# Edits to an antibody against a bacterial ferredoxin

The target is a ferredoxin from Streptomycetaceae, a member of a family of iron–sulfur electron carriers. Its binding site spans helices, strands and loops, mixing acidic side chains with aromatic rings and prolines.

Target sequence: MTHVVTEQCVHCKFAECITYCPVACFREAGTFLVIDPEECIDCGNCVEACPADAIYPEDELPPELAPALEWNARLSTELPLATTRVEPLPDGEQWQGRPGKWDTLPVEQAPRVSCP

Starting antibody Fv: VH: EVQLLESGGGLVQPGGSLRLSCAASGFTFSDNSMSWVRQAPGKGLEWVSSIGSGSGRTYYADSVKGRFTISRDNSKNTLYLQMNSLRAEDTAVYYCARNPQLYRGRPNSEPVWGQGTTVTVSS VL: QAVLTQPASLSASPGASASLTCTLRSGYNVGDYNIYWYQQKPGSPPQYLLRYFIDSRKQQGSGVPSRFSGSKDASANAGILLISGLQSEDEADYYCMIRYRRSYVFGGGTKLTVL

Backbone model:
Amino acid sequence: MTHVVTEQCVHCKFAECITYCPVACFREAGTFLVIDPEECIDCGNCVEACPADAIYPEDELPPELAPALEWNARLSTELPLATTRVEPLPDGEQWQGRPGKWDTLPVEQAPRVSCP
Amino acid sequence: EVQLLESGGGLVQPGGSLRLSCAASGFTFSDNSMSWVRQAPGKGLEWVSSIGSGSGRTYYADSVKGRFTISRDNSKNTLYLQMNSLRAEDTAVYYCARNPQLYRGRPNSEPVWGQGTTVTVSS
Amino acid sequence: QAVLTQPASLSASPGASASLTCTLRSGYNVGDYNIYWYQQKPGSPPQYLLRYFIDSRKQQGSGVPSRFSGSKDASANAGILLISGLQSEDEADYYCMIRYRRSYVFGGGTKLTVL
Repeated sequence: MTHVVTEQCVHCKFAECITYCPVACFREAGTFLVIDPEECIDCGNCVEACPADAIYPEDELPPELAPALEWNARLSTELPLATTRVEPLPDGEQWQGRPGKWDTLPVEQAPRVSCP
Repeated sequence: EVQLLESGGGLVQPGGSLRLSCAASGFTFSDNSMSWVRQAPGKGLEWVSSIGSGSGRTYYADSVKGRFTISRDNSKNTLYLQMNSLRAEDTAVYYCARNPQLYRGRPNSEPVWGQGTTVTVSS
Repeated sequence: QAVLTQPASLSASPGASASLTCTLRSGYNVGDYNIYWYQQKPGSPPQYLLRYFIDSRKQQGSGVPSRFSGSKDASANAGILLISGLQSEDEADYYCMIRYRRSYVFGGGTKLTVL
């Protein structure tokens, strides 16, 4: 079992989750973070730390957020390891809670689910 | 000063319904996730339900899932708990609580509890 | 089996120290959790005391005296609330709490008697 980051992280990247991860399993993009499912130990520390409620345990992922599974697994192989120096995005407070944030990403950084 | 004030408790028969309210003041209500926590007479604390700040997603203890509905109205700084199909074991003091927030980019919000409102489910 | 186990009661003398434990069930690692502590006096709501994750990530509640402190005992898989210099007003029920996934979980509480 693993944890996954969802679209609620996109354009926020508050990054408190990184400092609570004992195995440093987060990977960094320009506007979001993802979790490497091969490195995650399923401890859940990161869930409490995220003010955007962007992180879910795999077995508690809402159906409408199911694309997060493929998204985290794929992008974690492509993105650099996040460091504890990751800074929150300056407009993160404005973006928190907005729907459809995956649609704001370049095609190569968006989830690849159902209809390519 | 931060305040949470519950209301809407009372005596109700099994199978009945009640709606609890919690008026919040002294903080940015919309930035904080909130919970209901209950305490049966002479017993410990039991988490009932939470609602998130951003997406407004809701979570429930198994003992109340399907019967209770948490909601919030950020324009009124008010948290609600709709309780349906009440049972004797739901008898408790119900507390409104502001959940902890660990994010250092906001004022570090510590947990805060209301005074509680009493729900008695009895024939 | 309860996720968090606290002794039901504890007695200590004024001026002494009390060490209240909050033991996590097998399968949970105390190092992974913020351990939250609350004090409750009869007829009153709980009041937040403090939380402890590690020494660099902890928080004392507003107005909570420094004689209250948190720590962890990894070998016992337990969170610890230490109350030094016990005073009669410290007689109360004490609850620990963790957040597990999207849920909050409380211990059963410890009644502290100051004699």

Numbering runs sequentially along each chain, rather than by an antibody scheme. All structures and binding outcomes here are computed, and none has been measured.

## Design 1

Q: Heavy-chain L102 rests against target Y20, E48 and A49, while light-chain R102 engages target V47, D53, I55 and Y56. Does heavy-chain L102P + light-chain R102N bind less well than the starting antibody, our first incumbent?

A: Yes, far less well, by prediction. No reliable complex emerges. Proline may distort CDR-H3 while asparagine forfeits a salt bridge, but their effects cannot be separated.

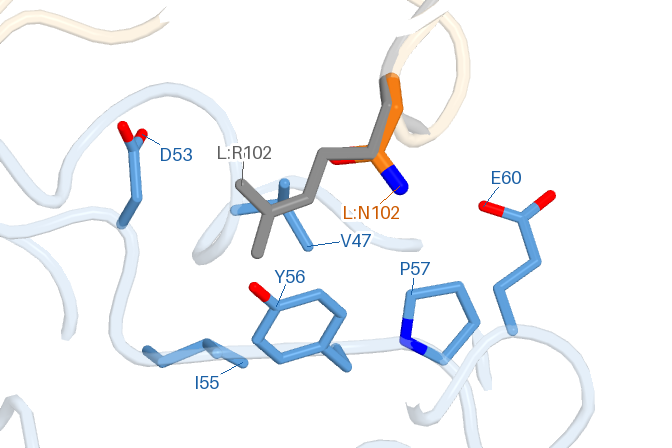
Light-chain R102N near target D53, I55 and Y56, with the old side chain gray, the new one orange and target residues blue. In every panel, a dashed line is a polar contact in that particular model; some don't hold up in repeat predictions, and the text doesn't count them.

## Design 2

Q: Light-chain R57 pairs with target E16 and touches T19 and Y20; light-chain R101 forms salt bridges to target D42, D59 and E60. After light-chain R57L + R101N, how well does the antibody bind?

A: Better, the prediction says, and both edits carry forward. Leucine still covers target T19 and Y20, while asparagine grazes D42 and C43. Heavy-chain R57 also rearranges, reaching the target's I55 backbone. The lost salt bridges apparently matter little, perhaps because exposed charges are already well hydrated.

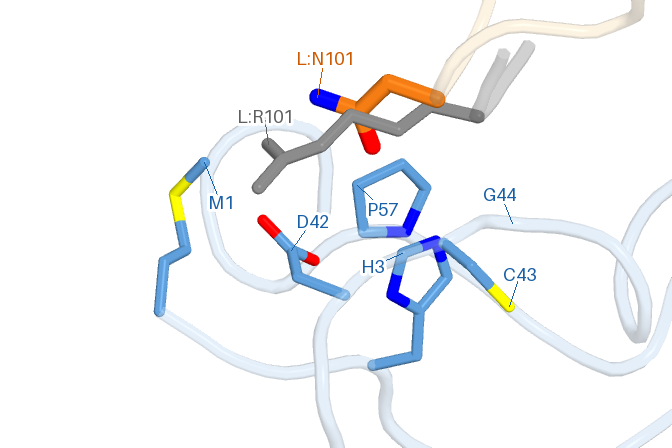
Light-chain R101N near target D42, C43 and P57.

## Design 3

Q: Light-chain Y33 brushes target C43 and N45, and light-chain N101 brushes target D42 and C43. Would light-chain Y33F + N101V make binding worse or better?

A: Neither, as modelled, so the incumbent stays. Phenylalanine remains peripheral. Valine meets target P57 and makes a backbone hydrogen bond with C43, without evident benefit.

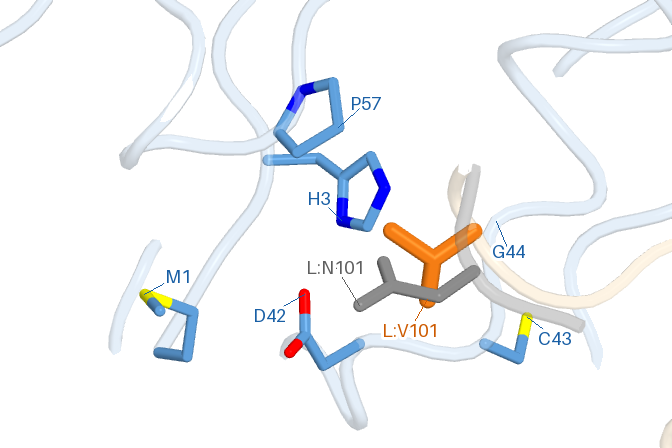
Light-chain N101V near target C43 and P57.

## Design 4

Q: Heavy-chain R106 pairs with target E93 and hydrogen-bonds to Q96; light-chain R99 lies against target V47 and E48. Consider heavy-chain R106W + light-chain R99H. Does it raise, lower or preserve binding?

A: It sharply lowers predicted binding, leaving no dependable structure. Rigid rings may be poor substitutes for flexible, positive side chains on this acidic surface.

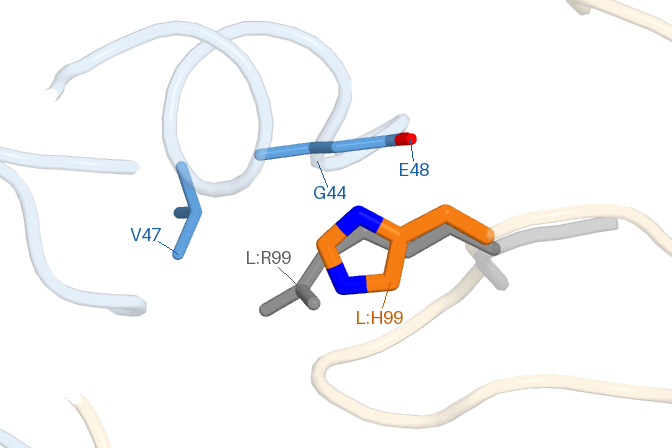
Light-chain R99H near target G44, V47 and E48.

## Design 5

Q: Heavy-chain R57 hydrogen-bonds to the target backbone at D53 and I55, and light-chain F53 contacts target Y20. Is binding gained or reduced with heavy-chain R57E + light-chain F53H?

A: Neither; predicted binding is about unchanged, and the incumbent stays. Glutamate only skims target Y56, while histidine keeps the Y20 contact. The antibody shifts, and a new hydrogen bond from heavy-chain S53 to target Q96 may help offset the losses.

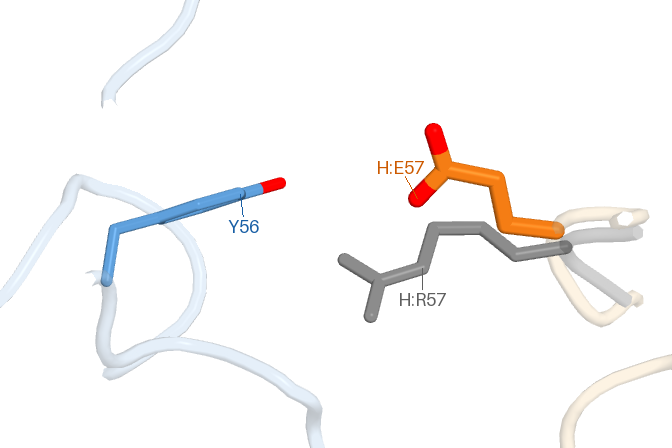
Heavy-chain R57E near target Y56.

## Design 6

Q: Heavy-chain L102 sits against target Y20, E48 and A49, whereas light-chain Y100 has no lasting contact. Does heavy-chain L102D + light-chain Y100W bind less well than the incumbent?

A: Yes, far less well in the prediction, with no trustworthy placement. Aspartate is the likelier cause, since it replaces nonpolar packing with a negative charge beside target E48.

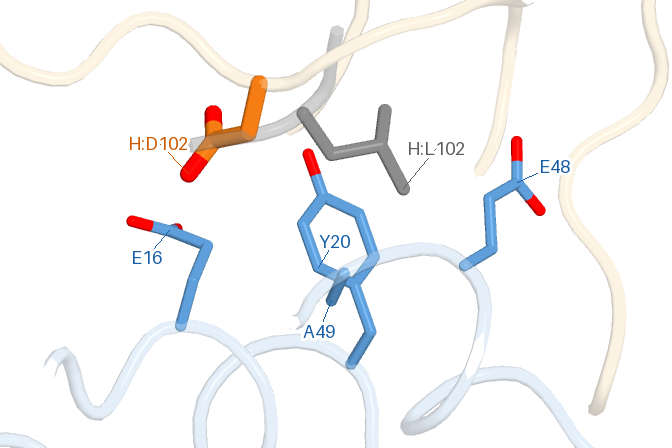
Heavy-chain L102D near target Y20, E48 and A49.

## Design 7

Q: Heavy-chain G52 just reaches target D53, and light-chain Y36 both leans on and hydrogen-bonds to target E48. After heavy-chain G52P + light-chain Y36V, how well does the antibody bind?

A: Much less well than before, by prediction, and its position is uncertain. Valine cannot supply tyrosine's hydrogen bond, and proline may strain CDR-H2.

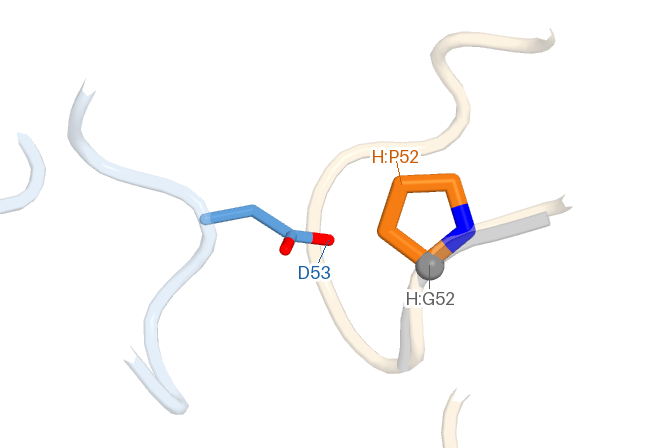
Heavy-chain G52P near target D53.

## Design 8

Q: Light-chain Y33 lightly touches target C43 and N45. In the incumbent, light-chain R102 contacts target P57 and pairs with D59 and E60. Would light-chain Y33T + R102T make binding worse or better?

A: Far better, as computed; both edits are kept. Light-chain T33 grazes target N45, and light-chain T102 hydrogen-bonds to target E60. Heavy-chain S53 and Y59 gain hydrogen bonds to the target's P51 backbone and D53, respectively. The smaller side chains may let the heavy chain settle more closely.

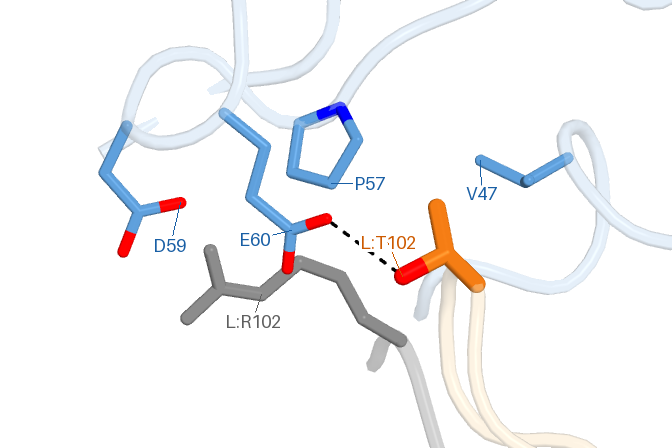
Light-chain R102T near target P57, D59 and E60.

## Design 9

Q: Heavy-chain Y59 hydrogen-bonds to target D53; light-chain D32 touches target P22 and makes a backbone hydrogen bond to N45. Consider heavy-chain Y59N + light-chain D32L. Does it raise, lower or preserve binding?

A: It raises predicted binding, and both edits join the incumbent. Asparagine gives up target D53 and only brushes E60, while leucine retains both of aspartate's contacts. Leucine plausibly suits the proline ring better, and it removes a negative charge facing an acidic target.

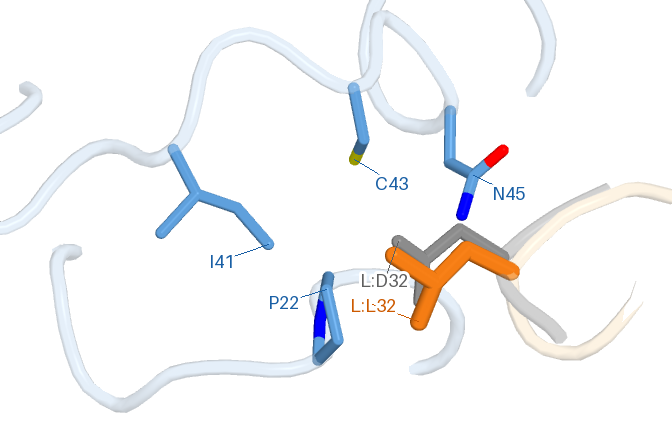
Light-chain D32L near target P22, I41 and N45.

## Design 10

Q: Heavy-chain R57 lies along target D53 and Y56 and bonds to the I55 backbone. Light-chain N101 now hydrogen-bonds to target H3 and touches P57. Is binding gained or reduced with heavy-chain R57L + light-chain N101M?

A: Greatly reduced, as modelled. Neither new residue holds a contact, the antibody shifts, and hydrogen bonds to target T19, P51 and D53 disappear. Both positions accept other replacements in designs 3 and 5, so these particular side chains, or their combination, may be responsible.

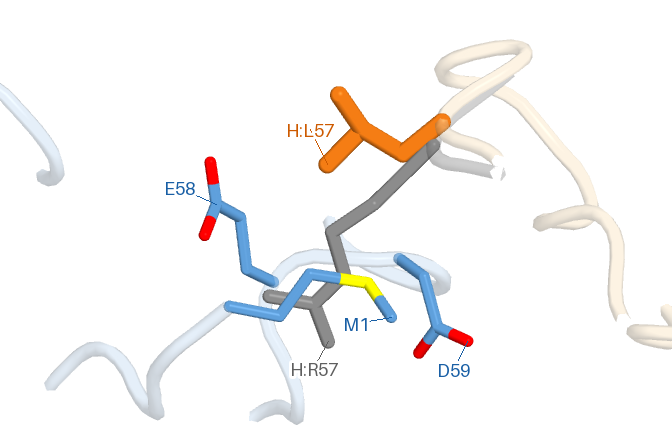
Heavy-chain R57L with target M1, E58 and D59.

## Design 11

Q: Light-chain Y36 and T102 hydrogen-bond to target E48 and E60, respectively. Does light-chain Y36V + T102R bind less well than the incumbent?

A: Yes, predicted binding is far weaker, with no credible complex. Earlier incumbents dock with this arginine, so suspicion falls mainly on the valine, shared with design 7.

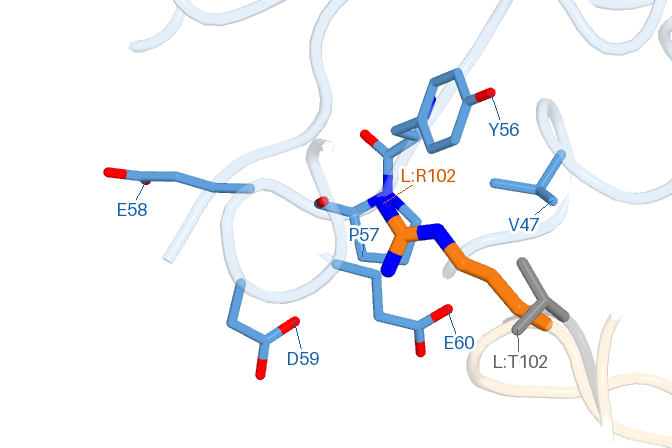
Light-chain T102R near target P57, D59 and E60.

## Design 12

Q: Heavy-chain Y103 nestles against target F14, P51 and P88, while heavy-chain R106 holds target E93 and Q96. After heavy-chain Y103N + R106S, how well does the antibody bind?

A: It is expected to bind much less well. Asparagine merely grazes target E16, serine has no steady partner, and heavy-chain R104 loses part of its hold on target E16. Both replacements seem too short to reach the original partners.

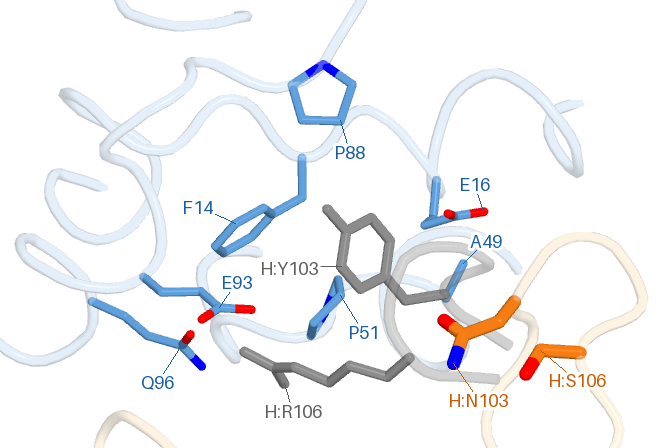
Heavy-chain Y103N + R106S with target F14, P51, P88 and E93.

## Design 13

Q: Heavy-chain L102 and light-chain Y36 both press against target E48. Would heavy-chain L102K + light-chain Y36W make binding worse or better?

A: Far worse, by prediction, with no settled placement. Although lysine complements the target's charge, this spot may need a snug nonpolar fit. Tryptophan also adds bulk and lacks tyrosine's hydroxyl.

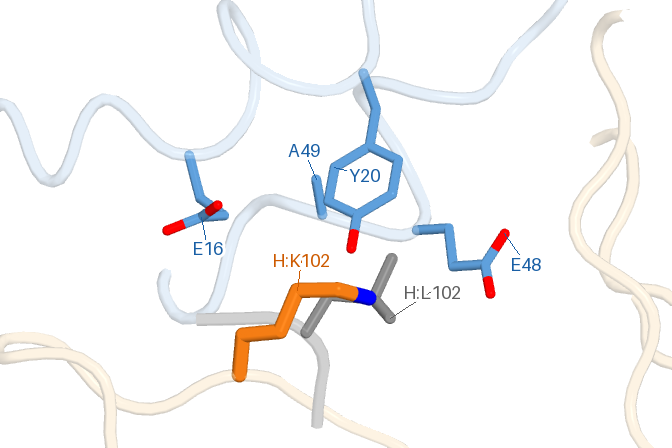
Heavy-chain L102K near target Y20, E48 and A49.

## Design 14

Q: Heavy-chain S55 hydrogen-bonds to target D53. Heavy-chain R104 grips target E16 through a salt bridge and a backbone hydrogen bond, and also bonds to T19. Consider heavy-chain S55K + R104P. Does it raise, lower or preserve binding?

A: It lowers computed binding steeply, and new contacts cannot be assigned. Proline has neither the charge nor a backbone NH to offer, and lysine may crowd serine's place.

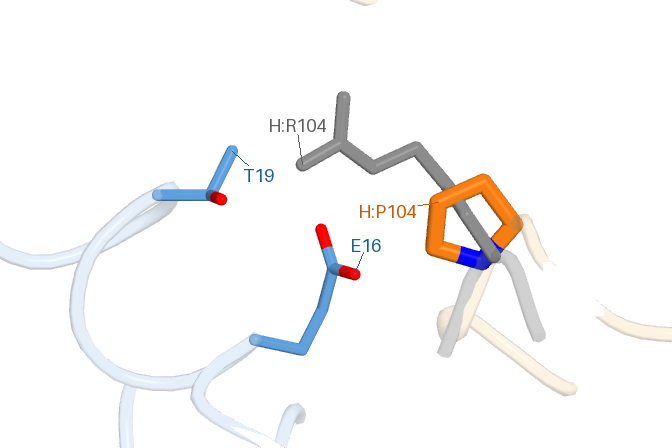
Heavy-chain R104P near target E16 and T19.

## Design 15

Q: Heavy-chain Y103 covers target F14, P51 and P88, and heavy-chain R106 engages target E93 and Q96. Is binding gained or reduced with heavy-chain Y103V + R106N?

A: Much reduced, in the prediction. Valine meets target E16 instead, asparagine finds no lasting contact, and heavy-chain R104 loses its grip on target E16. Nonpolar character alone may not replace the ring, though the missing arginine could also explain the drop.

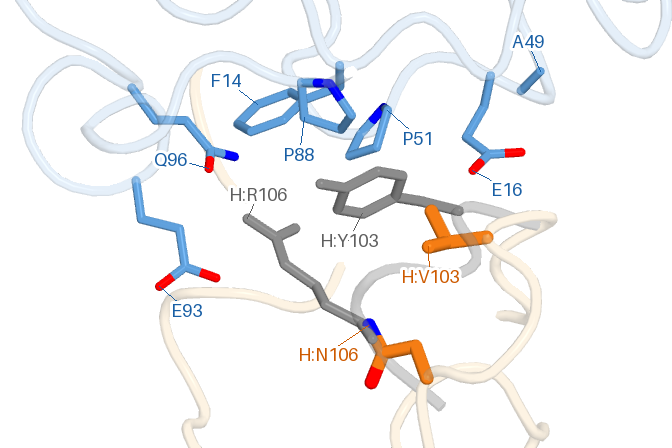
Heavy-chain Y103V + R106N with target F14, E16, P51 and E93.

## Design 16

Q: Heavy-chain L102 contacts target Y20, E48 and A49, and light-chain Y36 hydrogen-bonds to that same glutamate. Does heavy-chain L102R + light-chain Y36H bind less well than the incumbent?

A: Yes, far less well as modelled, without a reliable complex. Arginine probably fits the leucine's space poorly, and histidine may fall short of target E48.

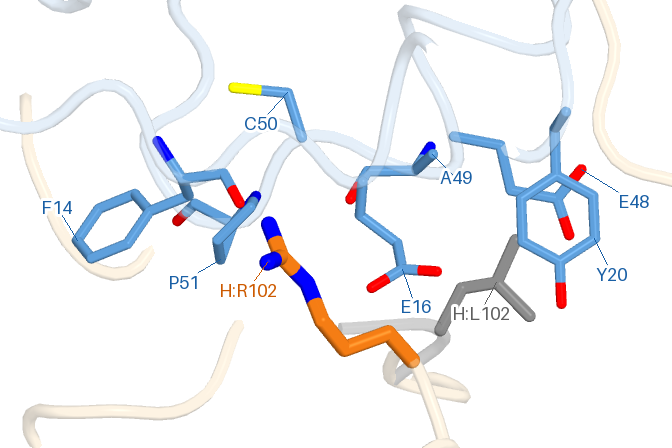
Heavy-chain L102R near target Y20, E48 and A49.

## What the predictions favor

Design 9 is the best overall, with predicted binding far better than the start's. It carries heavy-chain Y59N and light-chain D32L + Y33T + R57L + R101N + R102T.

Final sequence: VH: EVQLLESGGGLVQPGGSLRLSCAASGFTFSDNSMSWVRQAPGKGLEWVSSIGSGSGRTNYADSVKGRFTISRDNSKNTLYLQMNSLRAEDTAVYYCARNPQLYRGRPNSEPVWGQGTTVTVSS VL: QAVLTQPASLSASPGASASLTCTLRSGYNVGLTNIYWYQQKPGSPPQYLLRYFIDSLKQQGSGVPSRFSGSKDASANAGILLISGLQSEDEADYYCMIRYNTSYVFGGGTKLTVL

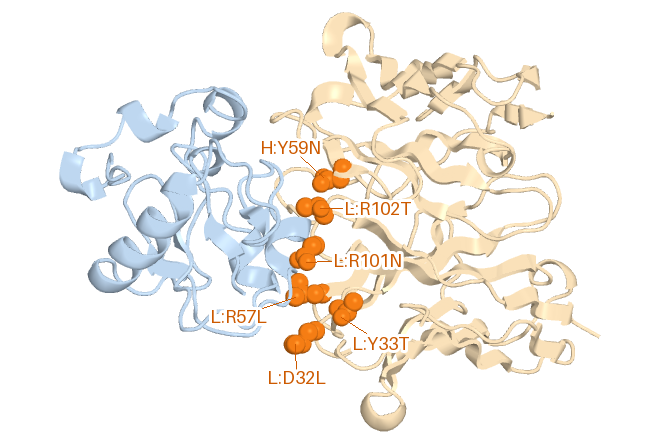
The final complex, with the target pale blue, the antibody pale orange and side chains that differ from the start as orange spheres.

The predictions favor an intact heavy-chain CDR-H3: nonpolar L102 against target Y20 and A49, aromatic Y103 against target F14, P51 and P88, and positive R104 and R106 at target E16 and E93. They also favor light-chain Y36, with its hydrogen bond to target E48. Because edits come in pairs, each residue's importance is inferred.

Around this core, they favor uncharged light-chain residues: leucines at 32 and 57 against target P22 and Y20, threonine at 33, and small polar residues at 101 and 102 for target H3 and E60. They argue against prolines in the heavy-chain binding loops, charge at heavy-chain 102, shortening heavy-chain 103 and 106 together, and assuming that an acidic target rewards every arginine.